# Mutations at the interface of an antibody Fv with a (2Fe-2S)-binding protein

Target, a (2Fe-2S)-binding protein from Betaproteobacteria: MSEPRVFTMTVEPGGDVVEVQPGATLLEAAWRAGLSLPRSCRNGTCRTCMCRLRSGEVAYRIDWPGLTAEEKADGWILPCVAVARSDVVIHQPEAKPREPENRPARSRGF

Starting antibody Fv: VH: QITLKESGPTLVKPTQTLTLTCTVSGFSLTDNEVHWIRQPPGKALEWLGVIWANGKTTYNAAFMSRLTITKDNSKNQVVLTMNNMDPVDTATYYCARIDRKTLMLAYWGQGTLVTVSS VL: DIQMTQSPSSLSASVGDRVTITCKASQDVRRKLAWYQQKPGKAPKLLIYDAKSRATGVPDRFSGSGYGTDFTFTISSLQPEDIATYFCQQGFNLPYTFGQGTKLEIK

Modelled complex:
């Protein structure tokens, strides 16, 4: 029938659209496309990446994502561990172009 | 306080181009999207399109051949241009913005009635 | 595009009555369904989002329910100030689409 599909993630209100490869998390897909989403998880358990899903479906790479049942029902997701099951639209006003890592200014003494 | 206000002509002749301006206050166009919606008299609202914070646009396919949405972030203005107006395009035109809690259109301008007739 | 079909198109009721309006989506929209109130000459006012949640400042006589394709909006005890047109909107996919509205009048 149809082949496995690469999905898109639209990030509102900024307007960026990125491709989400099968099995990639939303955070990974954004990073590959040059888009920085909130992240901070040194241990993978913080909720810094948490945002609202407007449309589409996600599944989680882990059995126990750190969301309550009420938060899931209200459309909260964790892009750092969520994978797309359809095209998705998320609301993340903090999304920004990824800055390349800056090096300290070098003195003329190369 | 978030506000939006539509301005422009109230009467347009068939085949002419409509230009409407939405002037916003209380939020930045660099951080927020703006939608255009219209309502023909006595009929359902019709979503026309959106300009995203990054300047990209998404249009309703039914209108995209004659619809352009642009903005000037520094002037807090979003501009709707619709070509080849017809009497069926007579409607109240609104600009609106999503509320971040509800993720629904909660901030609306007062609307401006545009009549298209000879 | 997702079509929204609303019923009834008009309704006349007495103060204190329970009023029910229905909305059917042509495709599954999950709970991304809003209800608006619109008074003549005014912009729409958001009453209900996510099918059942009241927007800030909305009286508790207004409620909503449903998931997927079939949605219901209820005014538990109609008040004189509730004269308006009410309509649903799906917020699942662009283009956003709206029900044709229910004009509510007081007897």

The site had two main parts. Target Glu12, Pro13, Gly14 and Gly15 formed the end of a strand and a turn facing the heavy chain. The target strand from Arg52 to Ser55 faced CDR-H3 and the light chain, with target Glu57, Asp74, His91 and Pro93 around it.

All structures and outcomes were computed by modelling and comparing complexes, and none was measured. Each design was made from the best one so far, called the working design, and compared with it. Residues are numbered sequentially along each chain, without an antibody numbering scheme.

## CDR-L2 and target Arg52

In the first design, light-chain aspartate 50 to glutamate left predicted affinity about level with that of the starting Fv. Light-chain Asp50 had formed a salt bridge with target Arg52, whereas the longer glutamate only grazed target Arg52 and Asp74. Heavy-chain Arg100 also lost its packing against target His91. The contacts did not explain why these losses cost so little. Aspartate was retained.

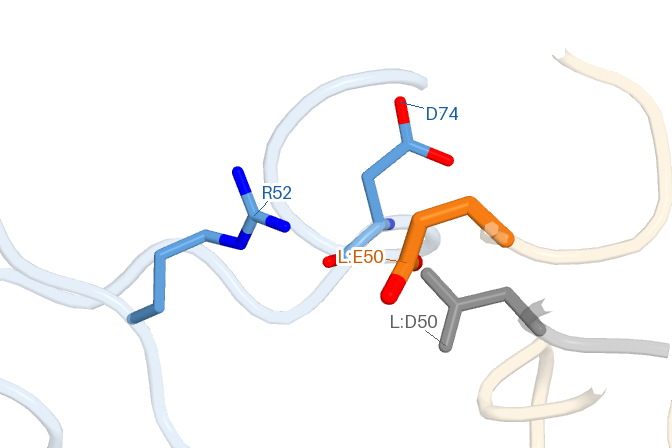
Light-chain aspartate 50 to glutamate beside target Arg52 and Asp74, with the old side chain in gray, the new one in orange and target residues in blue. Here and below, any dashes link polar atoms that lie close in one sampled model; the text follows the consensus of the predictions, so the two can differ.

## The heavy chain at the Pro13 turn, with positions in neighbouring loops

The variant combining heavy-chain asparagine 32 to glycine, heavy-chain asparagine 54 to isoleucine and light-chain lysine 32 to serine was predicted to be far less able to bind. Heavy-chain Asn54 had hydrogen-bonded to the backbone of target Gly14 and lain against Gly14 and Gly15. Heavy-chain Asn32 had only brushed target Pro13, and light-chain Lys32 had rested on target Arg54, near the like charge of Arg52.

The variant could not be placed reliably on the target. Isoleucine has no polar side-chain group to offer an exposed backbone, which may have contributed, but the three effects could not be separated. None of the mutations was kept.

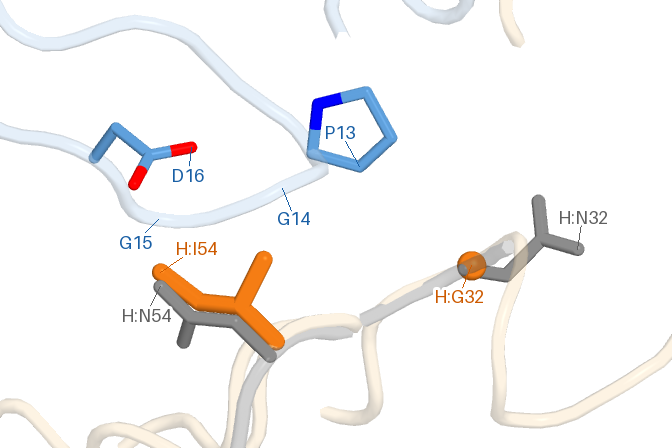
Heavy-chain asparagine 54 to isoleucine and asparagine 32 to glycine, overlaid on the earlier design's pose near target Pro13, Gly14, Gly15 and Asp16.

For heavy-chain asparagine 54 to serine alone, the prediction was that binding went down. Serine preserved the hydrogen bonds to target Gly14 but no longer packed against Gly14 and Gly15. New packing of heavy-chain Trp52 on target Gly14 and a salt bridge from heavy-chain Lys56 to target Asp16 did not compensate. Asparagine, which was retained, probably suited this glycine-rich turn by being both polar and large enough to cover it.

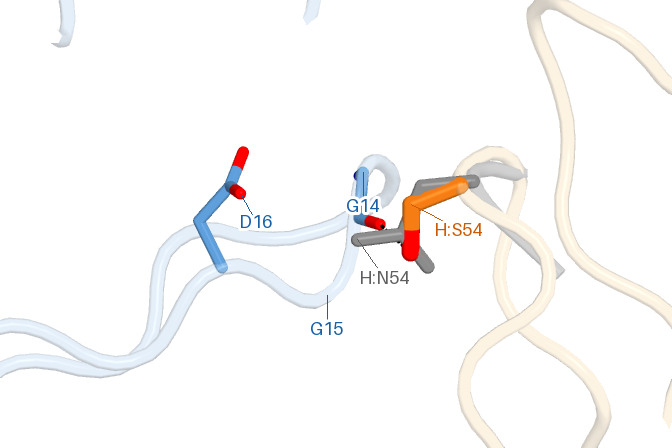
Heavy-chain asparagine 54 to serine, with target Gly14, Gly15 and Asp16.

As a result of heavy-chain tryptophan 52 to serine, much of the predicted affinity was lost. The indole of this CDR-H2 residue had lain across target Glu12, Pro13 and Gly15, and without it no dependable complex was obtained. Proline and glycine present a surface that a flat ring can cover well, and serine was presumably too small to do so. The starting Fv remained the working design.

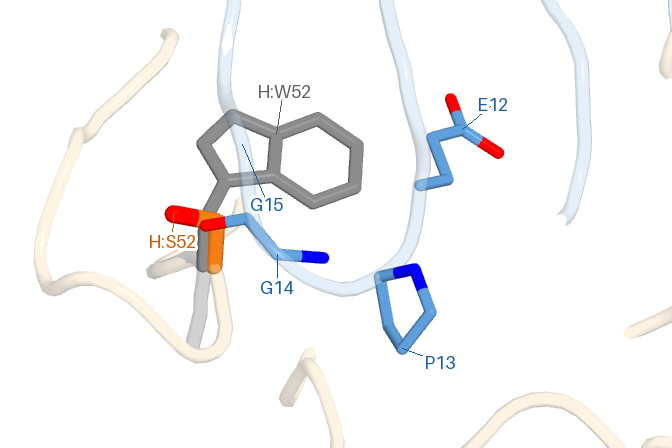
Heavy-chain tryptophan 52 to serine, overlaid on the earlier design's pose beside target Glu12 through Gly15.

With heavy-chain tryptophan 52 to tyrosine, modelled binding improved over the working design. Tyrosine covered the same three target residues and added a hydrogen bond to Glu12. Heavy-chain Asn54 gained a hydrogen bond to the backbone of target Gly15, and heavy-chain Lys56 settled against target Val17. On the other side of the balance, heavy-chain Glu33 approached the like charge of target Glu12, and packing was lost between heavy-chain Arg100 and target His91 and between light-chain Arg30 and target Glu57. The smaller ring with a polar tip appeared to fit the turn better, and Tyr52 was carried forward.

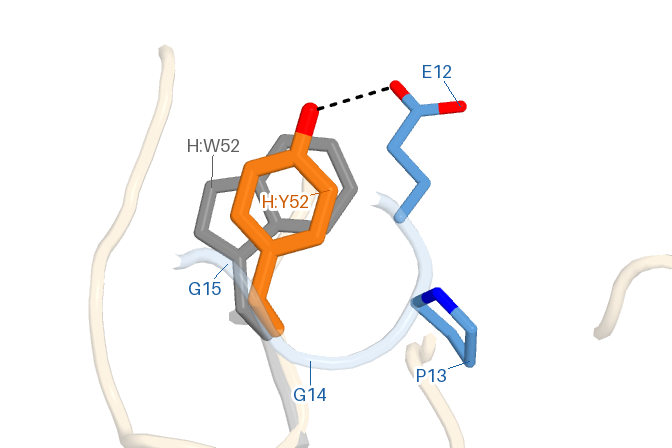
Heavy-chain tryptophan 52 to tyrosine, with target Glu12, Pro13, Gly14 and Gly15.

Computed affinity after three heavy-chain mutations, asparagine 32 to tyrosine, tyrosine 52 to asparagine and leucine 103 to methionine, stood far below that of the working design. Heavy-chain Leu103 had packed against target Arg52 and His91, while heavy-chain Asn32 had scarcely reached the target. No trustworthy pose emerged from which to read new contacts. Removal of the ring at position 52 was a plausible cause, given the serine result, although it was not isolated here. The design was discarded.

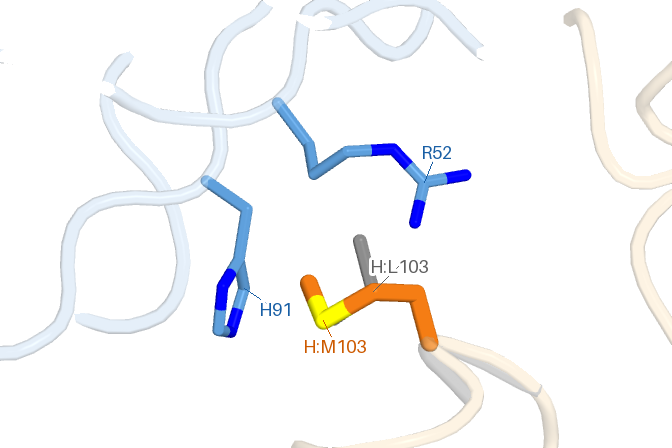
Heavy-chain leucine 103 to methionine, overlaid on the earlier design's pose near target Arg52 and His91.

Together, heavy-chain tyrosine 52 to serine, heavy-chain arginine 100 to serine and light-chain arginine 31 to tyrosine were expected to leave the Fv less able to bind. Heavy-chain Ser52 still hydrogen-bonded to target Glu12 but gave up the packing on the turn, and heavy-chain position 100 made only marginal contact before and after. Light-chain Tyr31 lay against target Ala73, replacing the salt bridges that arginine had made with target Glu70 and Asp74.

New links from heavy-chain Glu33 to target Arg54 and from the backbone of heavy-chain Lys101 to target Arg52 did not make up the difference. Both the missing ring and the missing salt bridges may have mattered, and the working design was unchanged.

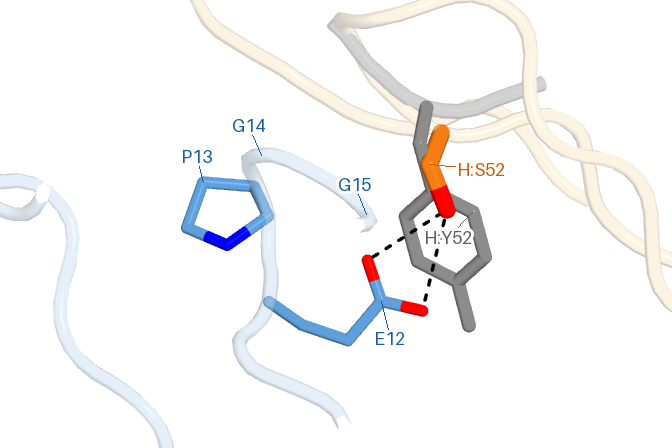
Heavy-chain tyrosine 52 to serine, with target Glu12 through Gly15.

## The light chain and CDR-H3 along the Arg54 strand

The call for light-chain phenylalanine 92 to tyrosine was that predicted binding went up. Both rings, in CDR-L3, packed against target Arg54 and Ser55. The backbone hydrogen bond from this position to target Arg54 gave way to a hydrogen bond with the backbone of target Gly56. The added hydroxyl probably supplied a polar anchor while preserving the aromatic contact. Tyr92 joined the working design.

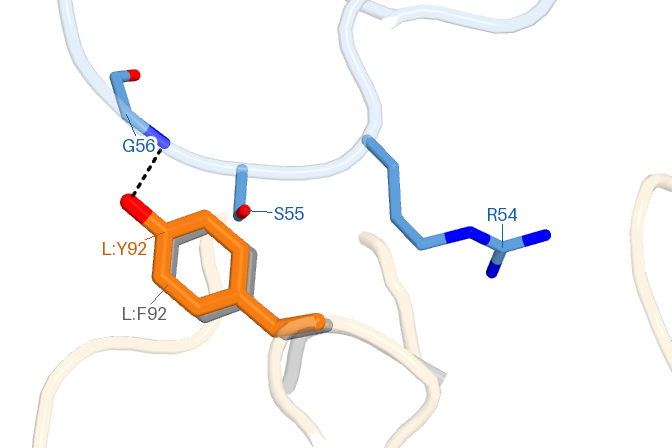
Light-chain phenylalanine 92 to tyrosine, with target Arg54, Ser55 and Gly56.

Following heavy-chain lysine 56 to arginine, light-chain lysine 32 to methionine and light-chain serine 53 to lysine, affinity was gained in the model. Heavy-chain Arg56 kept the contact with target Val17 and added a hydrogen bond to the backbone of target Gly15. Light-chain Met32 still rested on target Arg54, giving up a hydrogen bond to the backbone of target Leu53 but removing a positive charge beside Arg52. Light-chain Lys53 formed a salt bridge with target Asp74, where serine had made no consistent contact.

Nearby, light-chain Arg31 took over the bond to target Leu53, lost its salt bridge with Asp74 and moved close to Arg52. The backbone of heavy-chain Lys101 bonded to target Arg52, while heavy-chain Tyr52 lost its hydrogen bond to target Glu12. Better charge matching may have contributed, but no single mutation could be credited. All three were carried forward.

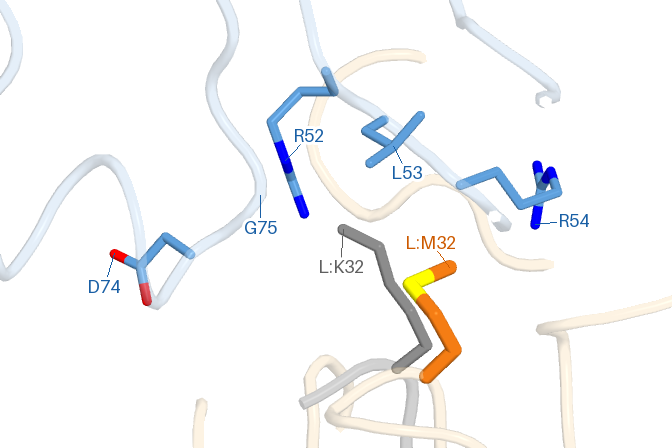
Light-chain lysine 32 to methionine, with target Arg52, Leu53, Arg54, Asp74 and Gly75.

With heavy-chain leucine 103 to aspartate, predicted binding deteriorated. Aspartate kept the backbone hydrogen bond to target Arg54 and the contact with His91, but it lost the packing on target Arg52 and formed no salt bridge in return. Heavy-chain Lys101 also lost its bond to that arginine, and light-chain Lys53 brought a like charge near it, although two hydrogen bonds returned at the turn. The position seemed to need nonpolar bulk against the arginine more than an opposite charge. Leucine was retained.

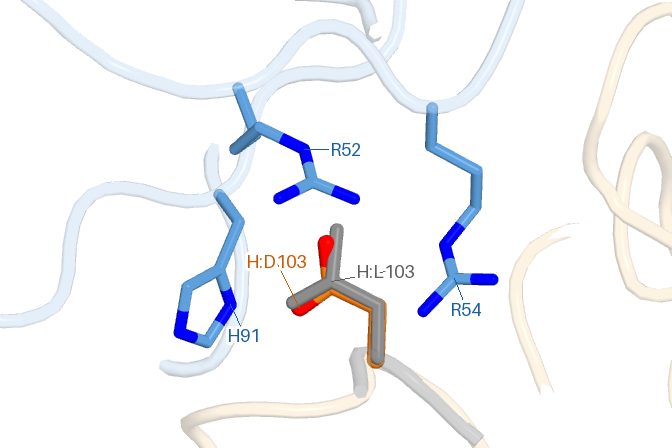
Heavy-chain leucine 103 to aspartate, with target Arg52, Arg54 and His91.

Modelled affinity after light-chain glycine 91 to threonine stood far below that of the working design. The backbone hydrogen bond from this residue to target Arg54 survived, but those between heavy-chain Leu103 and target Arg54 and between light-chain Arg31 and target Leu53 were lost. Heavy-chain Tyr52 regained its bond to target Glu12. A branched side chain where there had been none may have disturbed the seating of neighbouring loops on the strand. Glycine was kept.

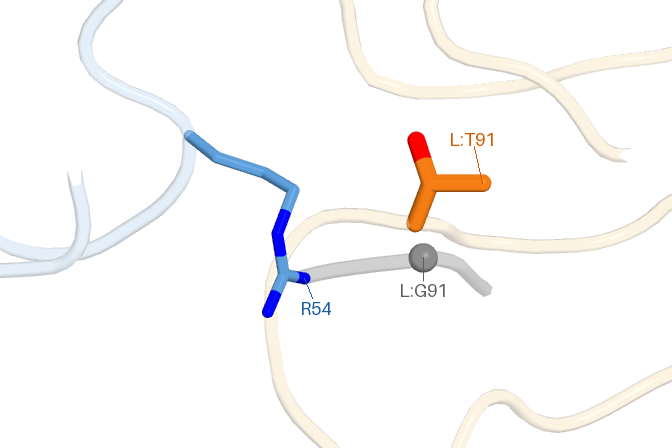
Light-chain glycine 91 to threonine, with target Arg54.

## Contacts around target Pro13 and Glu57

Heavy-chain glutamate 33 to asparagine was predicted to leave the Fv less able to bind. This CDR-H1 mutation removed a negative charge near target Glu12 and preserved contact with Pro13, but heavy-chain Tyr52 no longer packed on that proline. Glutamate may have helped position the ring, so that relieving the apparent repulsion brought no net benefit. The mutation was not adopted.

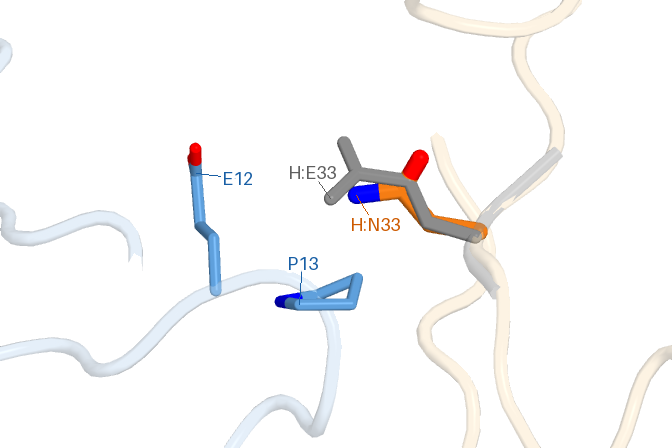
Heavy-chain glutamate 33 to asparagine, with target Glu12 and Pro13.

For heavy-chain arginine 100 to tyrosine, computed binding was essentially flat. Arginine had packed only against target Pro93, whereas tyrosine also reached Pro13 and His91. Heavy-chain Tyr52 meanwhile lost its contact with target Pro13, so the gain and loss may have cancelled. Arginine stayed in the working design.

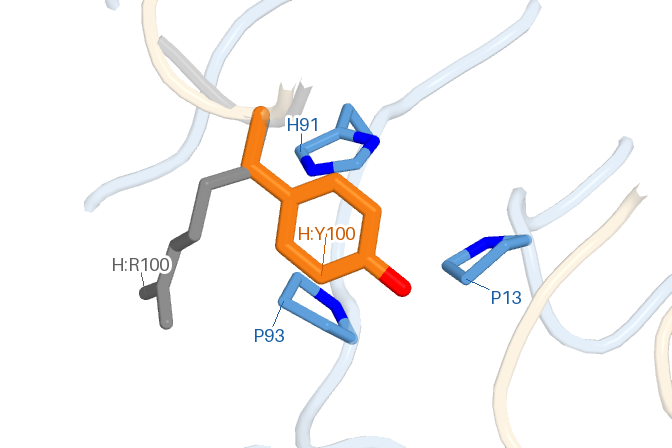
Heavy-chain arginine 100 to tyrosine, with target Pro13, His91 and Pro93.

As a result of light-chain arginine 30 to lysine, predicted affinity was neither appreciably gained nor lost. Both residues formed a salt bridge from CDR-L1 to target Glu57, and no other contact changed, suggesting that either positive side chain served. Arginine was retained.

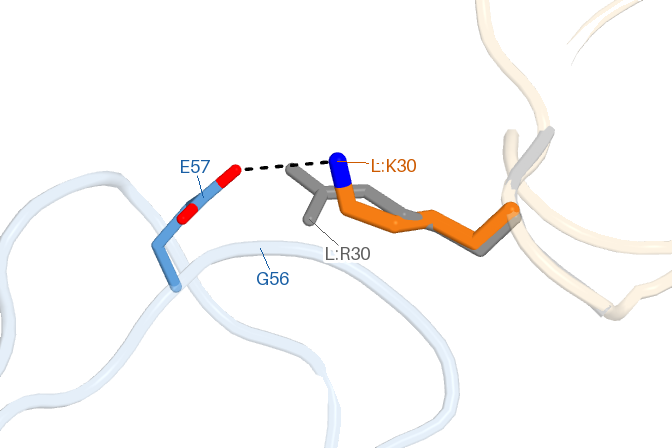
Light-chain arginine 30 to lysine, with target Gly56 and Glu57.

With heavy-chain tyrosine 52 to leucine, modelled binding deteriorated sharply. Tyrosine had covered target Glu12, Pro13 and Gly15, and the leucine variant yielded no reliable arrangement on the target. Hydrophobicity alone therefore seemed insufficient, probably because a branched aliphatic group cannot reproduce the broad face of a ring. Tyrosine was kept.

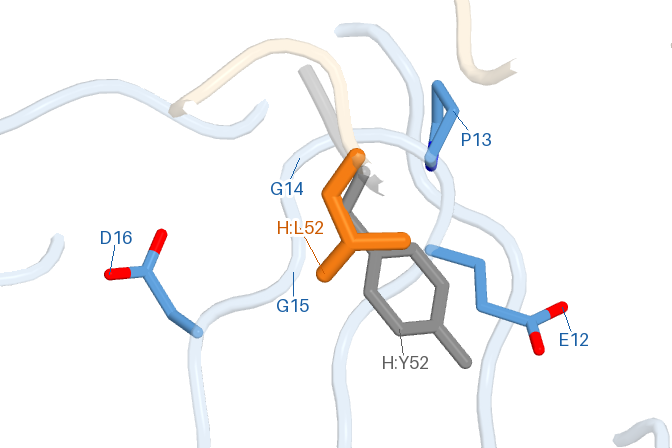
Heavy-chain tyrosine 52 to leucine, overlaid on the earlier design's pose beside target Glu12 through Asp16.

## The whole interface

The best design carried heavy-chain tryptophan 52 to tyrosine and lysine 56 to arginine, with light-chain lysine 32 to methionine, serine 53 to lysine and phenylalanine 92 to tyrosine. It was predicted to bind far better than the starting Fv, and its interface was modelled with confidence.

Final sequence: VH: QITLKESGPTLVKPTQTLTLTCTVSGFSLTDNEVHWIRQPPGKALEWLGVIYANGRTTYNAAFMSRLTITKDNSKNQVVLTMNNMDPVDTATYYCARIDRKTLMLAYWGQGTLVTVSS VL: DIQMTQSPSSLSASVGDRVTITCKASQDVRRMLAWYQQKPGKAPKLLIYDAKKRATGVPDRFSGSGYGTDFTFTISSLQPEDIATYFCQQGYNLPYTFGQGTKLEIK

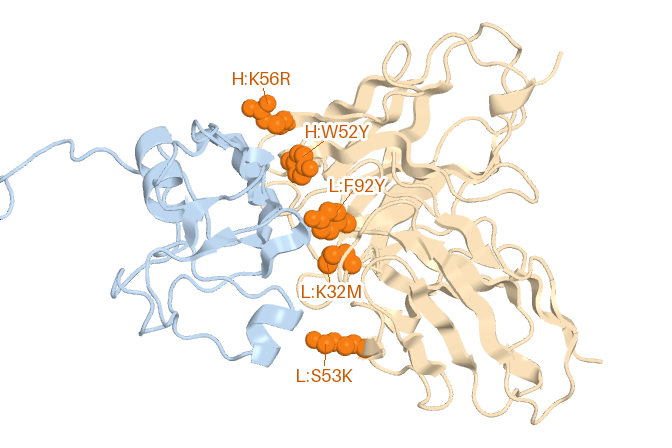
The whole final complex, with the target in pale blue, the Fv in pale orange and the side chains that differ from the start as orange spheres.

At the target's Pro13 turn, the predictions favored an aromatic ring at heavy-chain position 52, with tyrosine ahead of tryptophan, supported by heavy-chain Asn54 and Glu33. Along the target's Arg54 strand, they favored nonpolar leucine at heavy-chain position 103, glycine at light-chain position 91 and tyrosine at light-chain position 92. Neutral light-chain Met32, light-chain Lys53 opposite target Asp74 and heavy-chain Arg56 were favored as a group. Light-chain positions 30 and 50 tolerated replacements of the same charge, and heavy-chain position 100 tolerated tyrosine, all without clear gain.

The predictions argued against a non-aromatic residue at heavy-chain position 52, a smaller one at heavy-chain position 54 and added bulk at light-chain position 91. They also disfavored charge changes that looked helpful but came at the cost of packing, as at heavy-chain positions 33 and 103.